A minibinder against the ribonuclease VapC

The starting design is a 70-residue minibinder that lays two helices and an N-terminal loop against its target, the ribonuclease VapC from Opitutae. All structures and outcomes here are computed, not measured.

Target: MKFLVIDASTALGFLMQDEQAPHALKAMSAMEDGTPVLVPAHWWVEVANGLIMAERRKRATQADITEALHLVQALPVTTDDETGRRSGSDTAALARQYGLTIYDAAYLELAMRRGATLATDDRTLRQAATAAGVPLLSTT

Starting binder: MERPFDPERDDRALAAILRTQARYTRRFERVVREHPGDLERIERARGLHEFNMKLARVLLYAYARRKAAA

In silico complex, binder last:
């Protein structure tokens, strides 16, 4: 595996001890093994929002979420610097083609452009990745 | 491109990692002590402890790598 792209729910899975993200263990194993992990620029905001929503819904305490926010900032991920530039071109085309939001299509666009494996449990994004020939991180 | 060492970010994350690790260790110990015949519950708690150990390794190795390069 040359590169791995992870979505926000995958990161929330390993930050929150939440078993709803079945790829989280494999994503962490890839990080451990030195696989470069790539994220689109909006990923940081999506993860922080997911943590704040978990606090509001009382899935975790404020103290737990504060700790998780500190861990996020130290994750060994590389931010894509073309997310914004691509949003009106390649990403928009993928969003139209596969019925994705721009936010989700950016993960697909990044994985295609960098030749990366994609980690997501979102059904629509997984279907689009398969149709586009993007490898998916196995859940088994 | 690897982010350089940042004492405030990285030292704060190191402290958070160690506190999180200690919390999961105590959780596992409690389950074993309080539910010794419930093997499914014990195995689930062990899995969460192991999961947290993986996260800690990822973050601690990133810390060490950044600091050595500083």

The binder's first helix runs along target E67, H70 and L71. Its second sets F51, L55, V58 and L59 against a hydrophobic surface that includes target F14, M28, L71 and L75, while binder K54 and R57 pair with target E32. Each variant alters the best design so far, initially this one.

The first variant combines L48K and L55K, replacing leucines that rest on target Q17 and on F14 and M28, respectively. In this binder, the pair does not appreciably alter predicted binding and is not kept. K48 makes little contact, but K55 lies against target F14 and hydrogen-bonds to the L15 backbone. Its long aliphatic stem probably stands in for leucine.

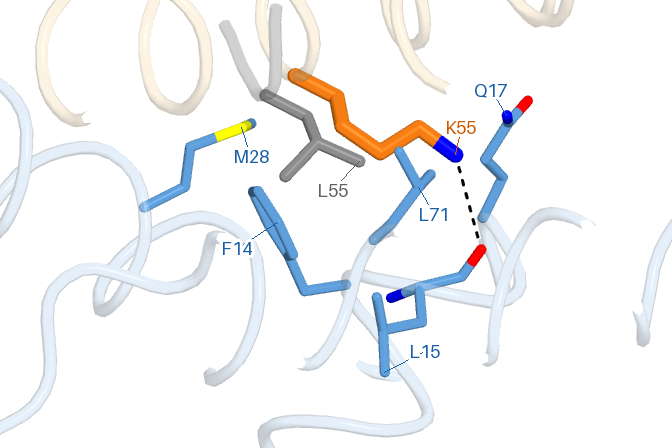
L55K beside target F14, L15, Q17 and M28, with the old side chain gray, the new one orange and target residues blue. Here and below, any dashes link polar atoms that lie close in one sampled model; a bond that most other predictions lack is treated as absent in the text.

R19A removes a salt bridge to target E67, and K54S shortens a lysine touching target L25, M28, S29 and E32. They leave the modelled hold on the target about as it was, and are not adopted. S54 retains only M28, so both salt bridges seem dispensable here.

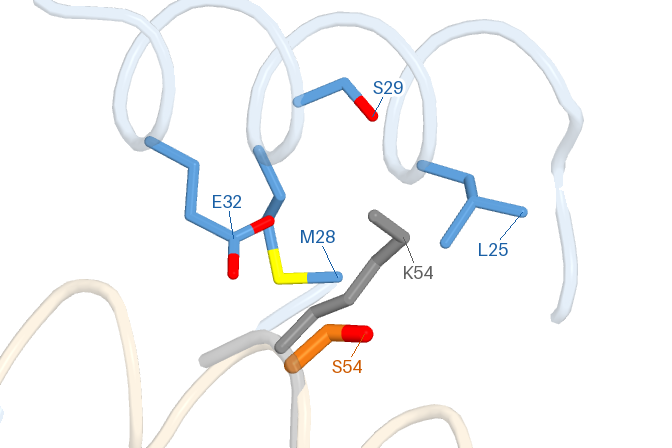
K54S with target L25, M28, S29 and E32.

I17Y enlarges a residue packed on target L71, while R19K changes the partner of target E67. With these, predicted binding weakens, and both are dropped. K19 touches E67 without a salt bridge, and Y17 only grazes L71. Since alanine was tolerated at 19, the tyrosine is the likelier cause.

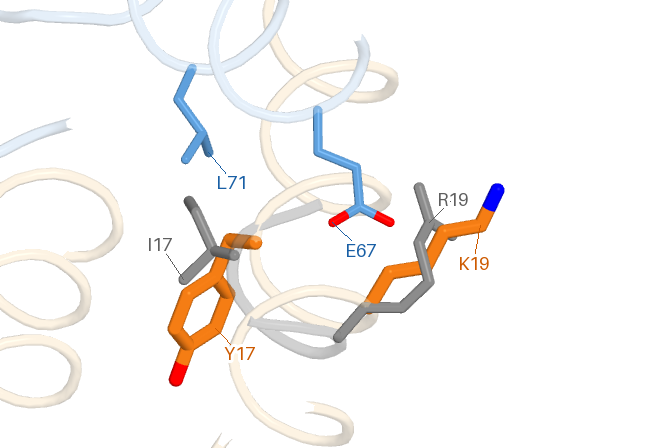
R19K and I17Y with target E67 and L71.

Y24R replaces a tyrosine hydrogen-bonded to target Q17, and E50A a glutamate with no steady target contact. Together they boost predicted binding, giving a new best design so far. R24 merely brushes target M16 and Q17, and A50 stays out of contact. The contacts do not explain the gain, though added positive charge may suit this acidic site.

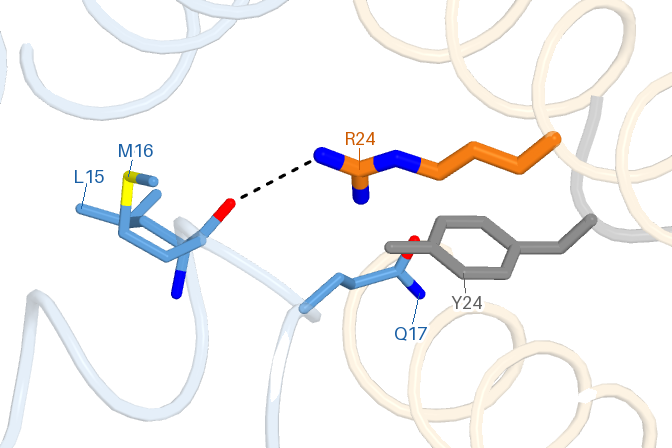
Y24R with target L15, M16 and Q17.

R3Q changes an arginine on target W44 and Q73, and A16I an alanine against target E67 and H70. The computed hold is essentially unchanged, so neither stays. I16 also reaches target L71 while Q3 nearly loses both partners, so gain and loss may cancel.

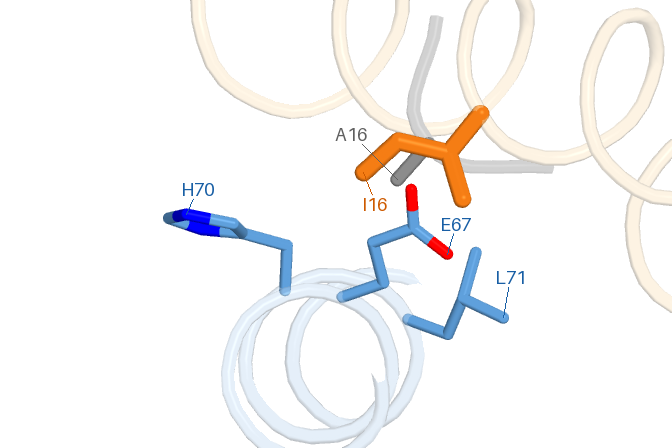
A16I with target E67, H70 and L71.

Next come R24E, near target Q17, K54S, at the bridge to target E32, and L55Y, on target F14 and M28. Predicted binding weakens sharply, and the variant is discarded. Y55 keeps both partners and adds Q17, while E24 and S54 make little contact. Serine was tolerated earlier, so suspicion falls on the charge reversal or on a hydroxyl entering the hydrophobic patch.

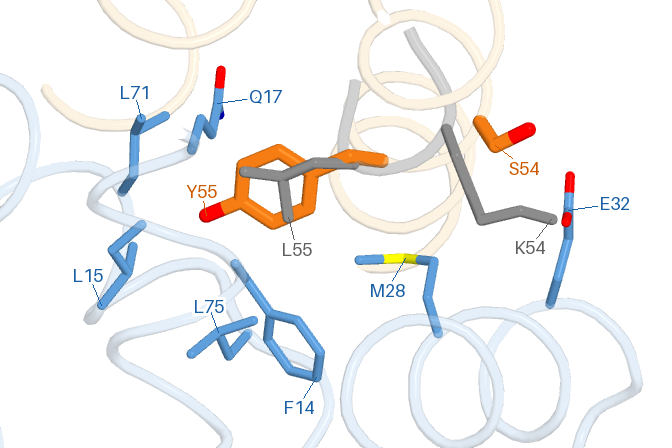
L55Y and K54S with target F14, Q17, M28 and E32.

R57N and R66F replace arginines that bind target E32 and the target A74 backbone, respectively. In this binder they greatly reduce predicted binding and are rejected. N57 hardly reaches E32, and F66 settles on target P76 but cannot donate a hydrogen bond. Either loss could matter.

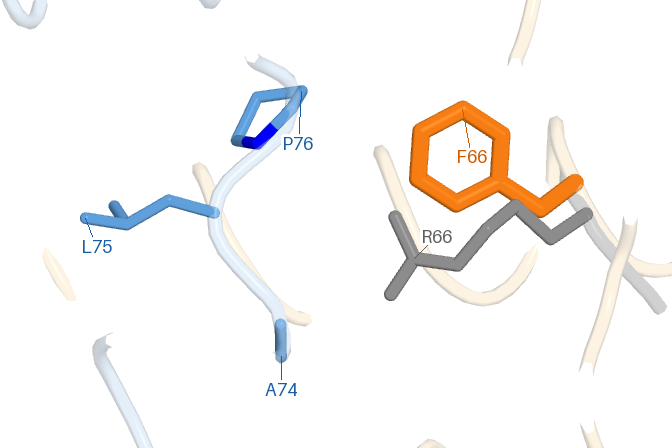
R66F with target A74, L75 and P76.

R9Q alters a residue lying on target Q73, and L55D the leucine on target F14 and M28. They leave the modelled hold far looser and are set aside. Q9 gains a hydrogen bond to Q73, and D55 keeps the leucine's neighbours. Burying a short carboxylate among them is the probable cost.

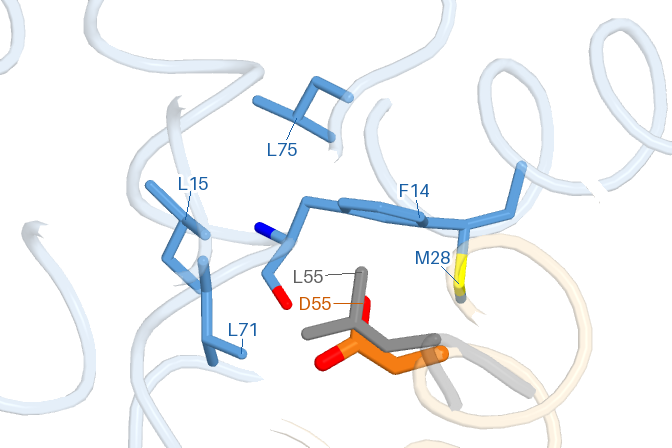
L55D with target F14, L15, M28, L71 and L75.

E2D shortens a loop residue touching target P76 and T78, and R27Q changes one without steady target contact. With these, predicted binding holds steady, and the best design so far stands. D2 keeps P76 but loses the backbone hydrogen bond to T78, which apparently contributes little.

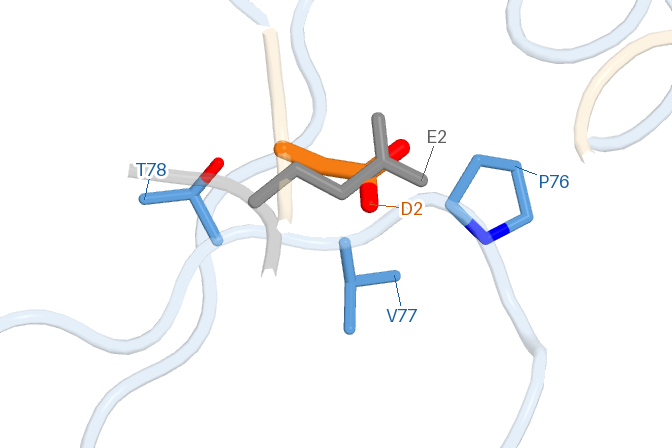
E2D with target P76, V77 and T78.

M1Y and A13R change residues that only skim target T78 and the H70 to A74 stretch, while L55Q replaces the leucine on target F14 and M28. The trio greatly reduces predicted binding and is abandoned. No reliable placement emerges, so new contacts cannot be read. Crowding by R13 or a polar amide at 55 could be responsible.

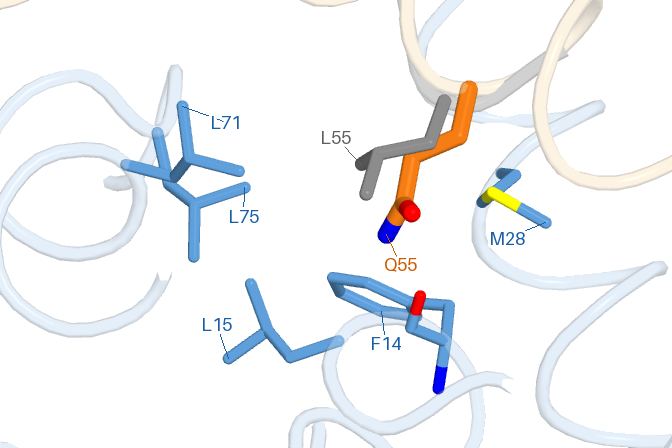
L55Q laid onto the earlier design's pose, with target F14, L15 and M28.

G47M adds a side chain near target Q20, and R57Q replaces the arginine paired with target E32. They leave the computed hold looser and are not retained. M47 makes scarcely more contact than glycine, and Q57 forms no salt bridge, which points tentatively to the lost charge.

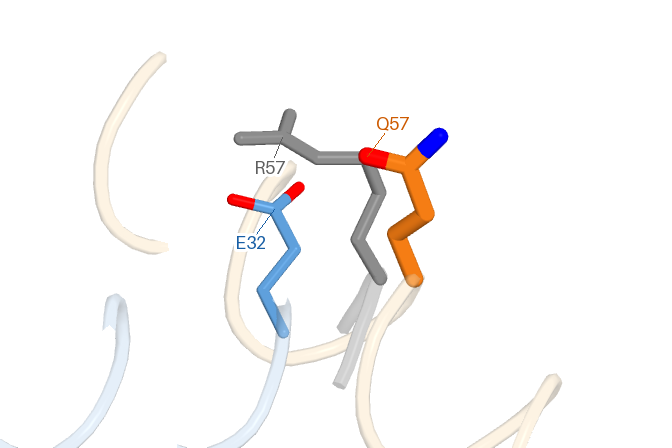
R57Q with target E32.

T20S trims a residue just touching target E67 and L71, L59N replaces a leucine on target L71, A74 and L75, and R66Q changes the donor to the target A74 backbone. Predicted binding weakens drastically, and none is kept. The binder finds no dependable pose. A polar residue in the hydrophobic seat at 59 is a plausible cause, though not isolated.

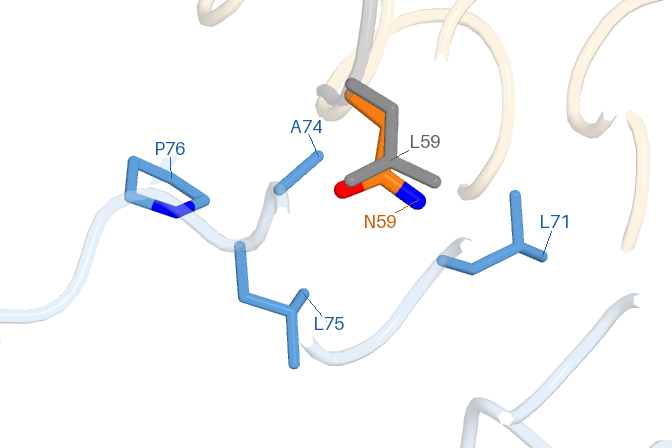
L59N laid onto the earlier design's pose, with target L71, A74, L75 and P76.

L55K returns at the leucine on target F14 and M28, now with R57T at the bridge to target E32. This pair reduces predicted binding and is dropped. K55 keeps both partners and hydrogen-bonds to the backbone of target G13, M16 and E19, while T57 loses contact. Lysine was tolerated before, which again implicates position 57.

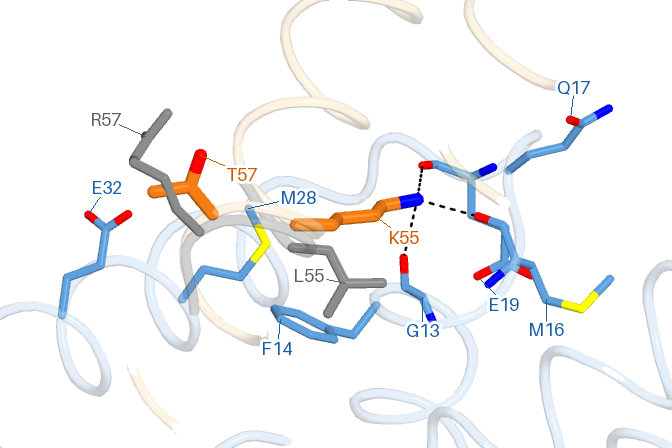
L55K and R57T with target G13, F14, M16, E19, M28 and E32.

A16L enlarges the alanine on target E67 and H70, and L55F the leucine on target F14 and M28. They leave the modelled hold tighter, and this becomes the best design so far. L16 packs on target H70 and L71, F55 keeps the leucine's partners, and binder T20 and R23 now engage target E67. More buried hydrophobic surface may explain it, though neither substitution can claim the credit alone.

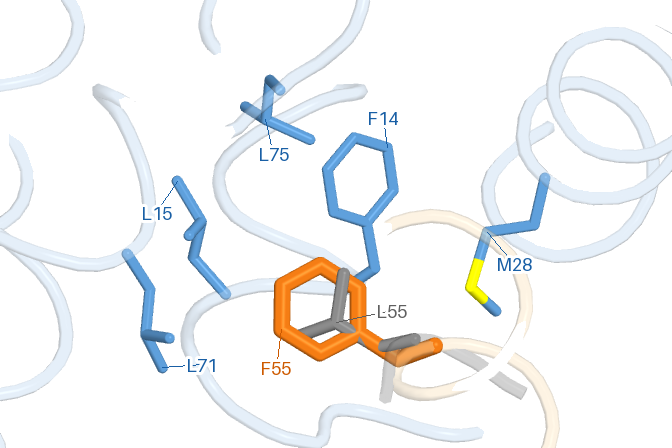
L55F with target F14, L15, M28, L71 and L75.

I17V shortens a residue at the edge of target L71 and A74, and K54F replaces the lysine spanning target L25, M28, S29 and E32. With these, predicted binding falls steeply, and both are rejected. V17 still grazes L71, F54 keeps only L25 and M28, and the binder shifts. Serine also gave up the polar contacts without evident harm, so the ring's bulk is the likelier problem at 54.

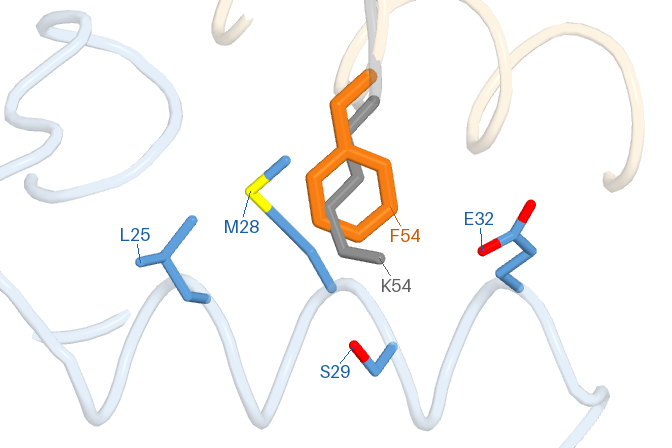
K54F with target L25, M28, S29 and E32.

T20F replaces a threonine hydrogen-bonded to target E67, F55L restores leucine on target F14 and M28, and Y61I changes a tyrosine resting on target E32. The three boost predicted binding and are carried forward. F20 covers target E67 and L71, L55 adds target L15, and I61 largely withdraws from E32. Binder R23 and R24 now bridge to target D64, so both packing and charge pairing may contribute.

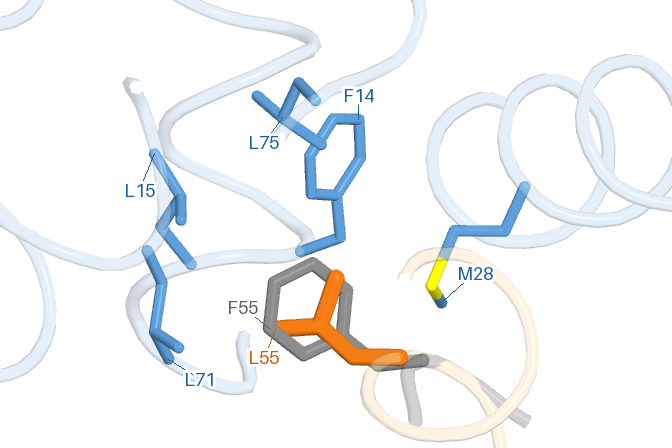
F55L with target F14, L15, M28, L71 and L75.

F20H changes the ring on target E67 and L71, and L55F again enlarges the leucine on target F14, L15 and M28. They leave the computed hold looser and are not adopted. H20 adds a hydrogen bond to E67 and F55 reaches L71, so the new contacts do not explain the decline. Histidine may cover L71 less favorably, or two rings may crowd it.

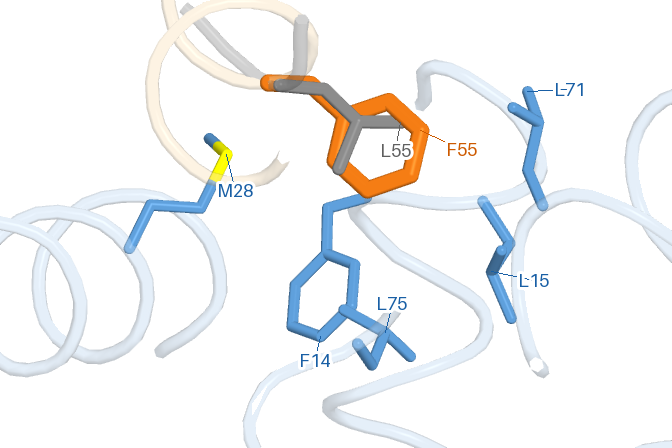
L55F with target F14, L15, M28, L71 and L75.

The best design overall carries A16L, T20F, Y24R, E50A and Y61I. It is predicted to bind far better than the starting design, with a confidently modelled interface.

Final binder: MERPFDPERDDRALALILRFQARRTRRFERVVREHPGDLERIERARGLHAFNMKLARVLLIAYARRKAAA

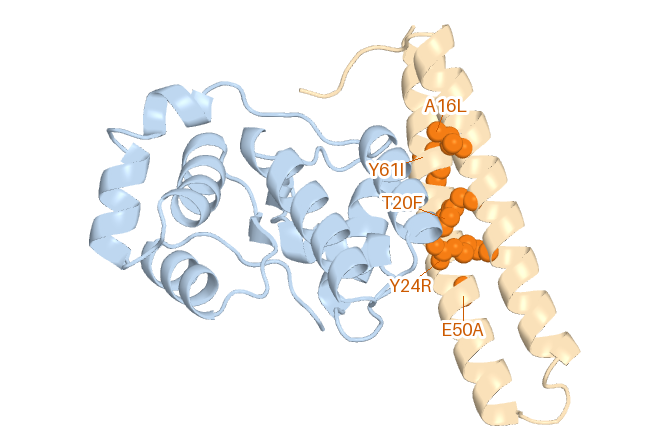
The final complex, with the target pale blue, the binder pale orange and side chains that differ from the start as orange spheres.

Against this target, the predictions favor a hydrophobic core: binder F51, L55, V58 and L59 over target F14, M28, L71 and L75, extended by L16 on target H70 and F20 on target L71. Position 55 takes leucine, and in some combinations phenylalanine or lysine. Around that core they favor positive charge, with binder R23, R24 and R27 facing target D64, the first two also reaching E67, and R57 paired with target E32. Every variant that replaced R57 fared worse, whereas the salt bridges from binder R19 and K54 appear optional.

The predictions argue against aspartate, glutamine or tyrosine at binder position 55, asparagine at 59, glutamate at 24, aromatic rings at 17 or 54, and replacing R66. Because substitutions always came in groups, each of these preferences remains an inference.